Q: The target is the lysozyme inhibitor LprI-like N-terminal domain-containing protein from Acinetobacter: MHFLSAIILTVGSLSAMAVNAQSGGSQAYNQCLNTSYGQNKIIITCIDKELKIQEKLLKKYYKSNLENNASHQKNLEQQHQLWLNRMKQQCHFGVTSSFIEIKQKKCLLEMTKERVYYYEMKQIGYK

The starting nanobody, numbered sequentially along its chain, is: QVQLVESGGGLVQAEGSLRLSCLVSGDISDFNDVGWYRQAPGKQREFVARIIGDYFTSYADSVRGRFTISKDNSKKTLYLQMGSLQPEDTAVYYCRLSDEGDYWGQGTQVTVSS

Predicted complex (target, then binder):
């Protein structure tokens, strides 16, 4: 029990590793949310910035998958279109308040992140 | 700094069509959350259509199937194709950019005569 707290403060490095394990979203996004203090306008801005990043990744990994799988290109394009349709259907809300706007944008962000991960994983162990 | 300029409004007969444009200029880095709103005389401004990112479009129930929103990211131009226009569509139409702030255009008048 002596000065374990001083040695455990190297735990800060372990906490950093745990934060990295949360990287389903970017560290910048999580920091943006944490400093929003529940203000809807700031939360919306955080989501918009992260969605922009994830859409760039989506385009990159989708294009890479098409190029790496030319023999299955038609099937990949069809599956991508089905995913787009699911996103539009799942994330369609009548926007009447900031709360509903946040819910809608979170829906878009999460579906986009999941699709980025899907395309990224298809590349693992491949070239 | 940031300017939104609508164009393409005017007078049109019922069942007619119009295409609105909104040019966004100035010091912005992105063109991700853009939409159209409208305000009829004596009414509150209401949502019409919106694009979030490159893929997601959303419409008010009153215009779904008749209006189509689109954008050109390289020209930073937002469009609204309005078809099957009715007198109830008469309003001032505003474009909105929500990316790095909340910016509105000055509006363009659309008048649908019967």
């Amino acid at each position: 029990m002596h000065f374990l707290s001083a040695i455990i403060l190297t735990v800060g490095s372990l906490s950093a590793m745990a934060v990295n394990a949360q990287s389903g979203g970017s560290q910048a996004y999580n920091q943006c949310l944490n400093t929003s203090y529940g203000q809807n306008k700031i939360i919306i801005t955080c989501i918009d910035k992260e969605l922009k990043i994830q859409e760039k990744l989506l385009k990159k990994y989708y294009k890479s998958n098409l190029e790496n799988n030319a023999s299955h290109q038609k099937n990949l394009e069809q599956q991508h279109q089905l995913w787009l349709n699911r996103m539009k259907q799942q994330c369609h809300f009548g926007v009447t308040s900031s709360f509903i706007e946040i819910k809608q944008k979170k829906c878009l962000l999460e579906m986009t992140k999941e699709r980025v991960y899907y395309y990224e994983m298809k590349q693992i162990g491949y070239k | 700094q940031v300017q939104l300029v609508e164009s393409g409004g005017g007078l049109v007969q019922a069942e007619g069509s119009l295409r609105l444009s909104c040019l966004v200029s100035g010091d912005i880095s992105d063109f991700n959350d853009v939409g159209w709103y409208r305000q009829a005389p004596g009414k509150q401004r209401e949502f019409v259509a919106r694009i979030i990112g490159d893929y997601f479009t959303s419409y008010a129930d009153s215009v779904r199937g008749r209006f189509t929103i689109s954008k050109d990211n390289s020209k930073k131009t937002l469009y609204l194709q309005m078809g099957s226009l009715q007198p109830e569509d008469t309003a001032v139409y505003y474009c909105r950019l929500s990316d790095e702030g909340d910016y509105w255009g000055q509006g363009t008048q659309v008048t649908v005569s019967s």

A: All structures here are computed rather than measured, and each change in binding reflects how a prediction rates that variant's interface.

Q: What does D54Y/Y55M do in the binder's CDR2?

A: It is predicted to diminish binding. In the starting design, binder Asp54 forms a salt bridge with target Lys59 and a backbone hydrogen bond to Glu55, while binder Tyr55 rests against target Glu55, Leu58 and Leu84. The variant cannot be placed reliably, so the lost charge, the lost ring or both may be responsible.

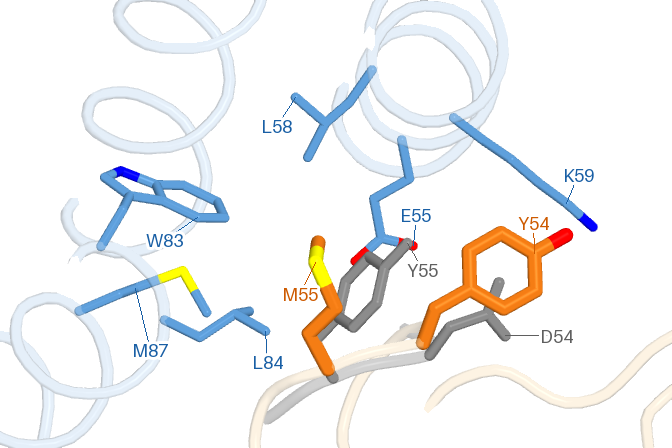
D54Y/Y55M is shown near target Glu55, Lys59 and Leu84, with old side chains gray, new ones orange and target residues blue. Only one of the repeated predictions is pictured each time, with dashes for its possible hydrogen bonds; some don't hold up in repeat predictions, and the text doesn't count them.

Q: How about S29T/S58N, in CDR1 and CDR2?

A: Computed binding goes down. Binder Ser29 only grazes target Lys52, as binder Ser58 does target His92. Both replacements are slightly larger polar residues, but the variant has no dependable binding arrangement, and such faint original contacts do not explain the drop.

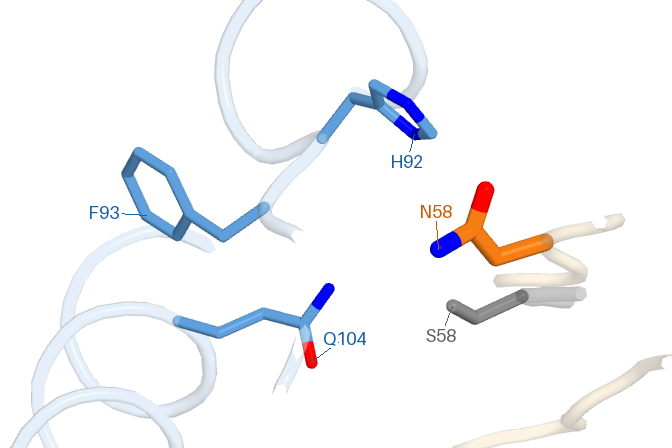
S58N is shown with target His92, Phe93 and Gln104.

Q: And D54P/F56Y in CDR2?

A: This pair is computed to be unfavorable. Binder Phe56 nestles among target Lys88, Cys91, His92, Gln104 and Leu108. Tyrosine adds a hydroxyl there, while proline at 54 restricts the loop and cannot pair with target Lys59. Either could hurt, though the new contacts are uncertain.

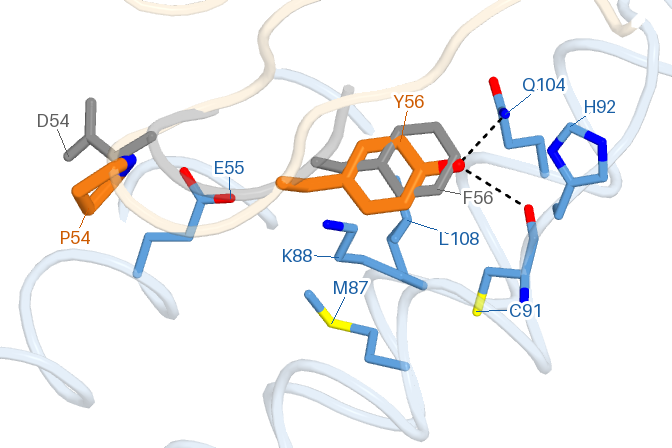
D54P/F56Y appears with target Glu55, Lys88, Cys91 and Leu108.

Q: What happens with D33Q/Y55W, in CDR1 and CDR2?

A: It is predicted to be tolerated, with binding about level, so the starting sequence remains the working design. Binder Asp33 bridges to target Lys105 but lies near the like-charged Glu101; glutamine gives up both relationships and touches target Asp48. Binder Trp55 keeps target Leu58 and Leu84 and reaches Lys59, Tyr62 and His80. Gains and losses may cancel.

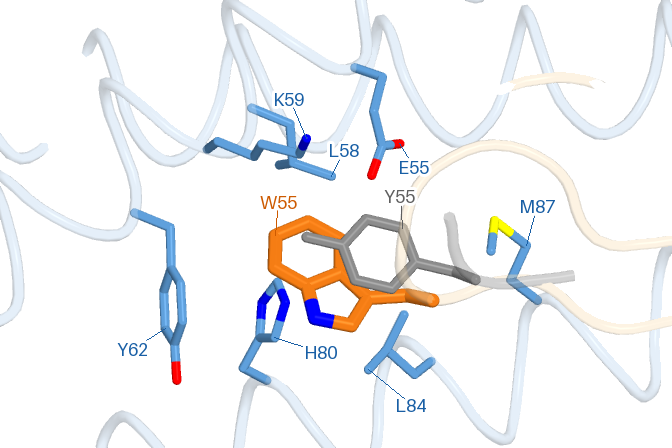
Y55W is drawn among target Leu58, Lys59, Tyr62, His80 and Leu84.

Q: The next step is D54W/Y55I. How does it fare?

A: It is predicted to be damaging. The binder loses the acid that pairs with target Lys59, and a shorter, branched side chain replaces the ring against target Leu58 and Leu84. Both are plausible costs, but there is no trustworthy placement to show where the new residues sit.

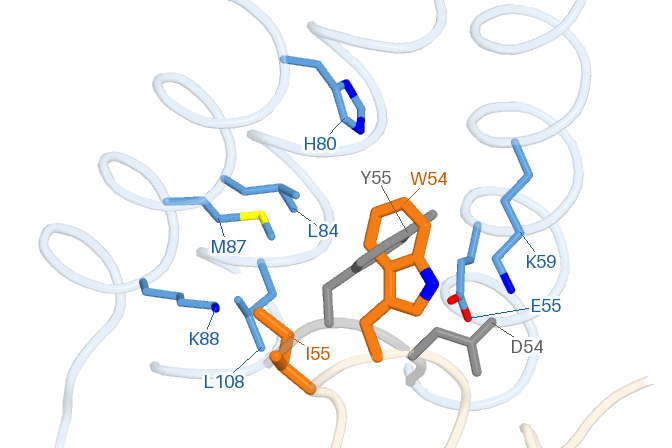
D54W/Y55I is shown beside target Glu55, Lys59 and Leu84.

Q: What about D30E/D33N in CDR1?

A: Computed binding falls. Binder Asp30 and Asp33 form salt bridges with target Lys52 and Lys105, respectively. Glutamate lengthens the first acid and asparagine neutralizes the second. That may disturb the charge pairing, although the modelled complex is too uncertain to tell.

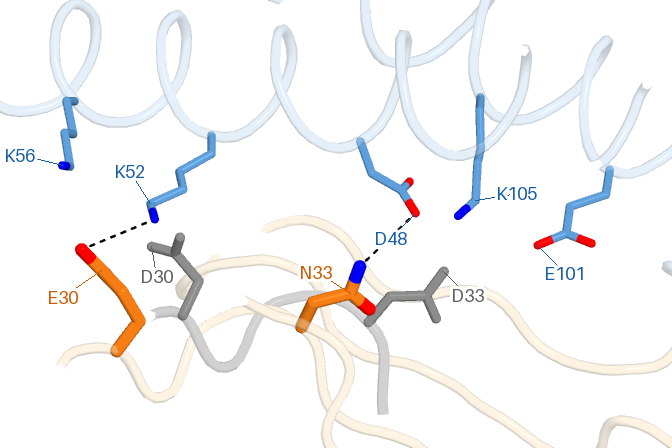
D30E/D33N appears with target Asp48, Lys52, Glu101 and Lys105.

Q: What comes of G53M/S98R, in CDR2 and CDR3?

A: It is predicted to boost binding and becomes the working design. Binder Gly53 scarcely reaches target Glu55, whereas methionine lies against Leu51, Glu55 and Thr112, plausibly filling vacant space. Binder Ser98 only brushes target Asp48; arginine extends to Ile44, though it also nears the positive Lys105. Elsewhere, binder Asp30 trades its salt bridge with target Lys52 for a backbone hydrogen bond. Neither mutation can be credited alone.

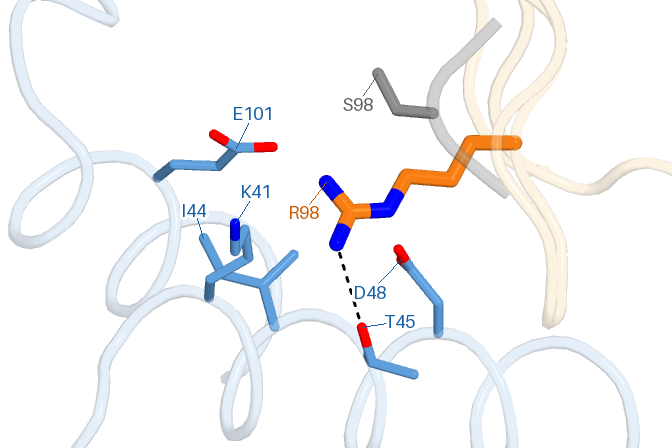
S98R is drawn with target Ile44, Asp48 and Glu101.

Q: From there, what does D30Y/Y55Q do?

A: Computed binding goes down sharply. In the working design, binder Tyr55 leans on target Leu84 and Met87, a nonpolar patch that probably suits glutamine poorly. Binder position 30 also swaps an acid for a bulky ring beside target Lys52. The variant finds no convincing fit, and the two effects cannot be separated.

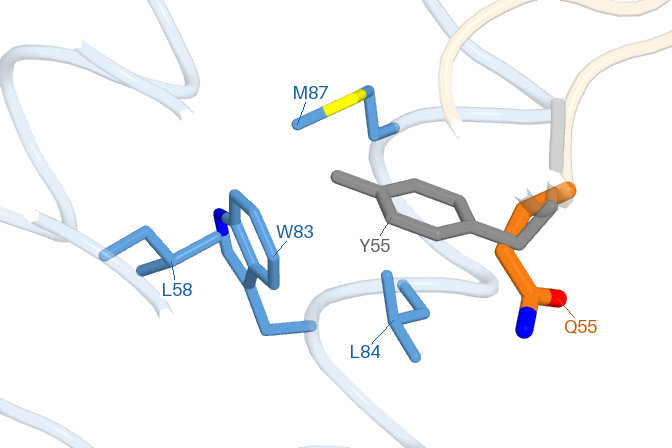
Y55Q is shown near target Leu58, Trp83, Leu84 and Met87.

Q: And I52V/F56W in CDR2?

A: That is computed to be strongly unfavorable. Binder Ile52 contacts target Lys105 and Leu108, and binder Phe56 shares that leucine. Shrinking one side chain while enlarging the other may spoil their joint fit, but their new positions are unresolved.

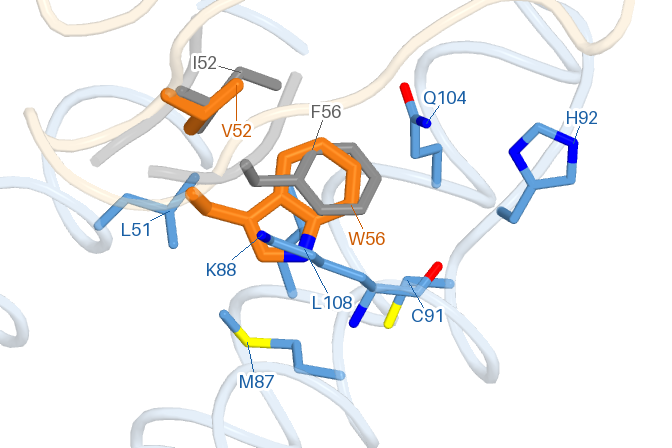
I52V/F56W appears among target Lys88, Cys91, Gln104 and Leu108.

Q: How does D99Y/E100D in CDR3 turn out?

A: It is predicted to be advantageous, and both mutations carry forward. Binder Asp99 skims target Asp48 and Lys52, and binder Glu100 touches target Lys49, yet neither replacement holds a steady contact. Elsewhere, binder Tyr55 gains a hydrogen bond to target Thr112 and binder Arg96 a salt bridge to target Glu101, while CDR1 loses hydrogen bonds. The benefit may be indirect, through how the loops settle.

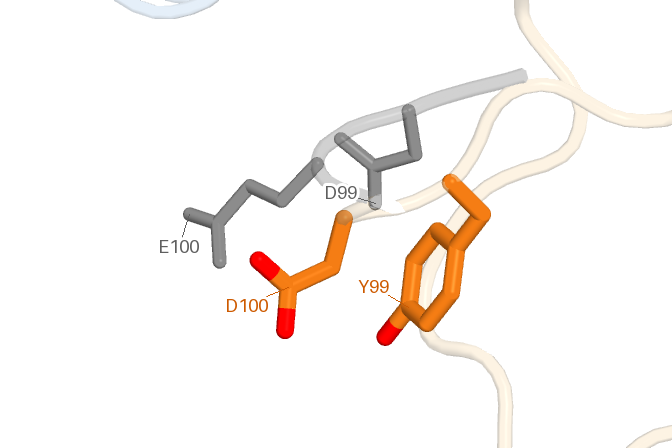
D99Y/E100D is shown with the old binder laid onto the new pose and no target residue close enough to draw.

Q: What follows from Y55F/Y99G?

A: Computed binding goes up, making this the working design. Without the hydroxyl, binder Phe55 loses the bond to target Thr112, but it keeps Leu84 and Met87 and adds Lys88. Binder Gly99 hardly meets the target. In CDR1, Ser29 gains a backbone hydrogen bond to target Lys52, and binder Asn32 engages target Asp48 and Lys52. The hydroxyl appears dispensable, though either mutation could supply the gain.

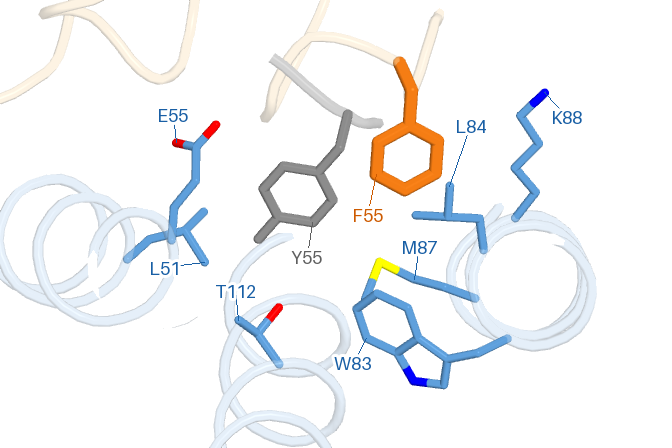
Y55F is drawn with target Leu84, Met87, Lys88 and Thr112.

Q: What is the prediction for D30Y/M53R?

A: Binding is predicted to diminish greatly. Binder Asp30 now has only marginal contact with target Lys52, while binder Met53 sits against target Leu51, Glu55 and Thr112. Arginine may be hard to bury there, even beside an acid. However, no reliable complex emerges, and D30Y also features in an earlier large drop, so it may share the blame.

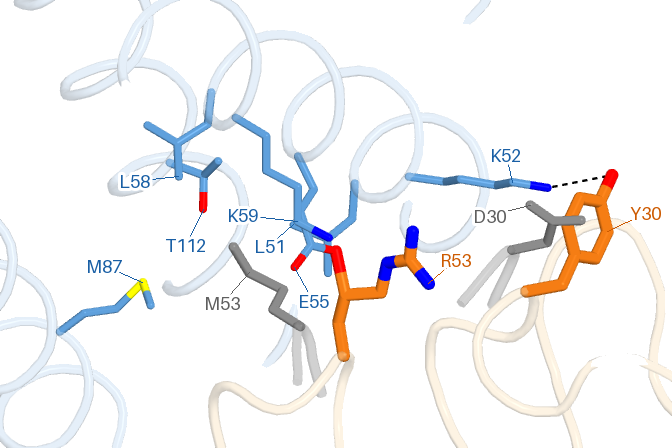
D30Y/M53R appears near target Leu51, Lys52, Glu55 and Thr112.

Q: What about I52K/F56W?

A: It is predicted to be severely damaging. Lysine puts a positive charge where binder Ile52 meets target Lys105 and Leu108, which could bring repulsion and weaken nonpolar contact. Tryptophan also enlarges the ring at binder position 56. With the variant's placement in doubt, both explanations remain inferences.

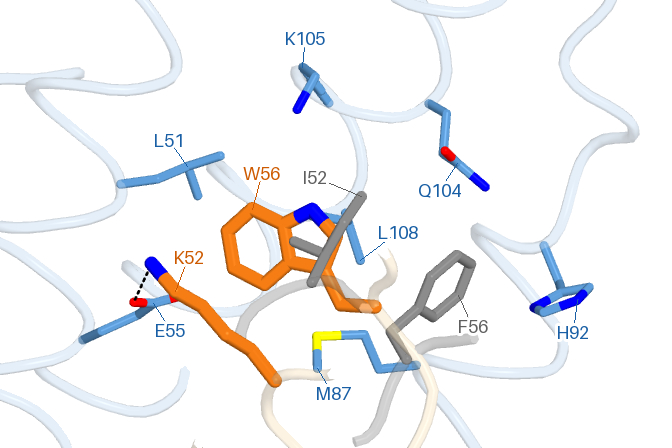
I52K/F56W is shown with target Gln104, Lys105 and Leu108.

Q: And N32R/R50Y, in CDR1 and CDR2?

A: This step is computed to be highly unfavorable. Binder Asn32 hydrogen-bonds to target Asp48 and lies against Lys52, where a long, positive arginine may fit badly. Tyrosine removes the salt bridge from binder Arg50 to target Glu101, but this pair cannot show whether that matters. The new contacts cannot be assigned with confidence.

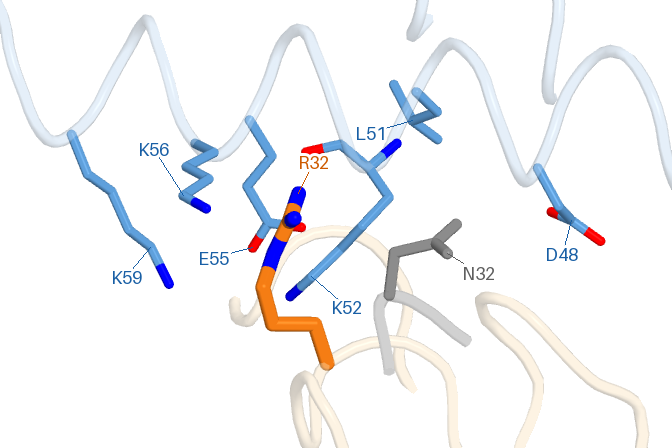
N32R is shown near target Asp48, Leu51 and Lys52, with the variant laid onto the earlier design's pose.

Q: How does V34L/S58N do, in the same two loops?

A: It is computed to be favorable and joins the working design. Binder Ser58 makes only glancing contacts, whereas asparagine reaches target Val95 and hydrogen-bonds to Gln104. Binder position 34 has no steady target contact before or after, so any effect of leucine is probably indirect. S58N also appears in the earlier unfavorable pair with S29T, so its value may depend on the surrounding sequence.

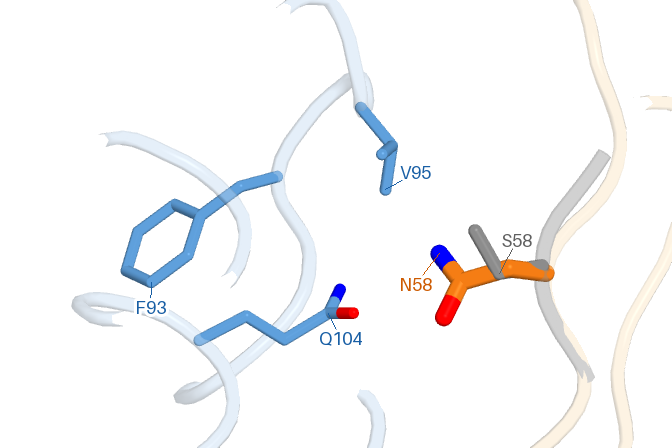
S58N is drawn beside target Phe93, Val95 and Gln104.

Q: What does D33G do by itself?

A: Computed binding drops steeply. Binder Asp33 pairs with target Lys105 despite the nearby acids Asp48 and Glu101, while glycine holds no lasting contact. Binder Asn32 also slips off target Lys52, and binder Met53 off target Leu51. Since glutamine at 33 is tolerated alongside Y55W, charge may be only part of the story: losing the whole side chain could loosen CDR1.

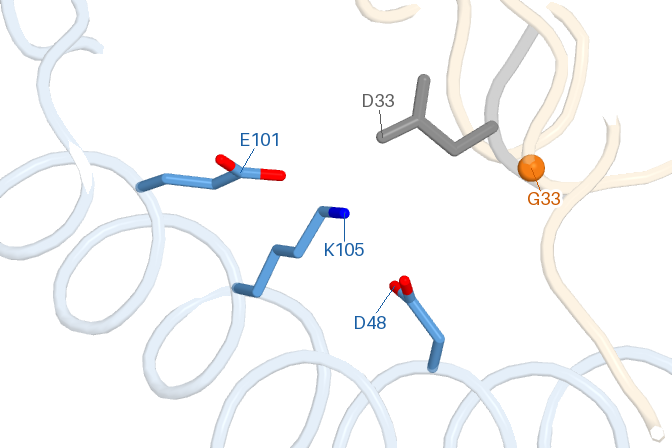
D33G appears with target Asp48, Glu101 and Lys105.

Q: And R50D alone?

A: The charge reversal is predicted to boost binding, and it is kept. Binder Arg50 loses its salt bridge with target Glu101, and aspartate makes no steady contact in its place. Binder Asn32 gains contact with target Leu51, while binder Phe47 parts from target Val95. These contacts do not readily explain the gain, but the bridge is evidently not required in the prediction.

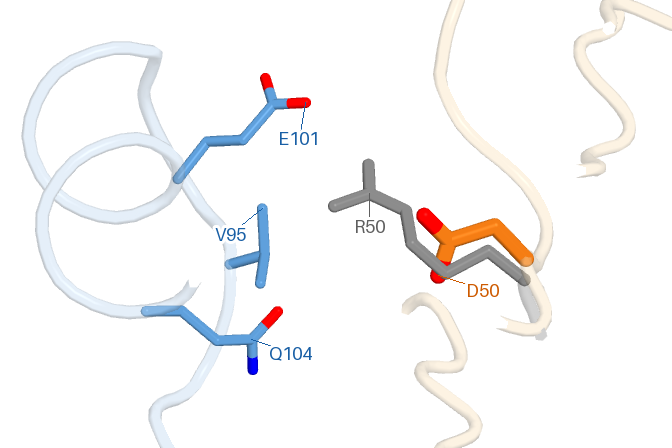
R50D is shown with target Val95, Glu101 and Gln104.

Q: What happens with F56W on its own?

A: It is predicted to diminish binding. Binder Trp56 retains phenylalanine's contacts with target Lys88, Cys91, Gln104 and Leu108, and adds Met87 and His92. Yet binder Met53 loses target Thr112, binder Phe55 loses target Lys88, and binder Arg98 loses a salt bridge to target Asp48. The larger ring seems to gain its contacts at the expense of the wider fit.

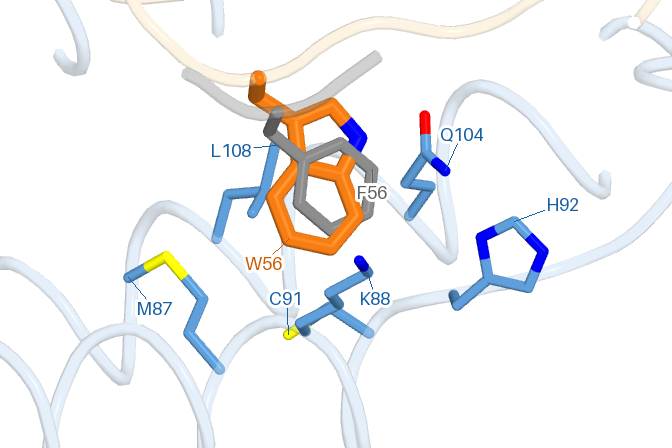
F56W is drawn among target Met87, Lys88, Cys91, His92, Gln104 and Leu108.

Q: Which design comes out best overall?

A: The one carrying V34L/R50D/G53M/Y55F/S58N/S98R/D99G/E100D. It is predicted to bind far better than the start, with a confidently modelled interface. Its sequence is: QVQLVESGGGLVQAEGSLRLSCLVSGDISDFNDLGWYRQAPGKQREFVADIIMDFFTNYADSVRGRFTISKDNSKKTLYLQMGSLQPEDTAVYYCRLRGDGDYWGQGTQVTVSS

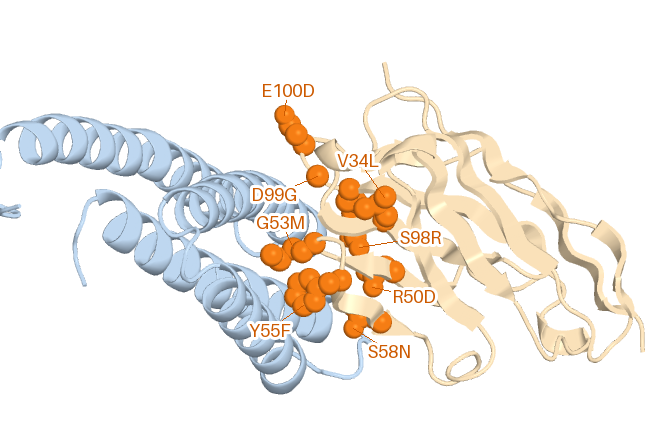
The whole final complex shows the target in pale blue and the binder in pale orange, with side chains that differ from the start as orange spheres.

Q: What does this target want from a binder?

A: The predictions favor a nonpolar core in CDR2: Ile52 against target Leu108, binder Met53 against target Leu51 and Thr112, an aromatic ring at 55 on target Leu84 and Met87, and phenylalanine at 56 among target Lys88, Cys91, Gln104 and Leu108.

Around that core, they favor polar and charged partners. Binder Asp30, Asp33 and Asp54 pair with target Lys56, Lys105 and Lys59, respectively, and binder Arg98 with target Asp48 and Glu101. Binder Asn58 hydrogen-bonds to target Gln104, while the CDR1 backbone and binder Asn32 hold target Lys52.

The clearest predicted preferences come from single mutations: avoid glycine at 33 and tryptophan at 56, and choose aspartate over arginine at 50. Paired mutations argue more tentatively against positive charges at 32, 52 or 53, tyrosine at 30, replacing Asp54, or giving up the ring at 55.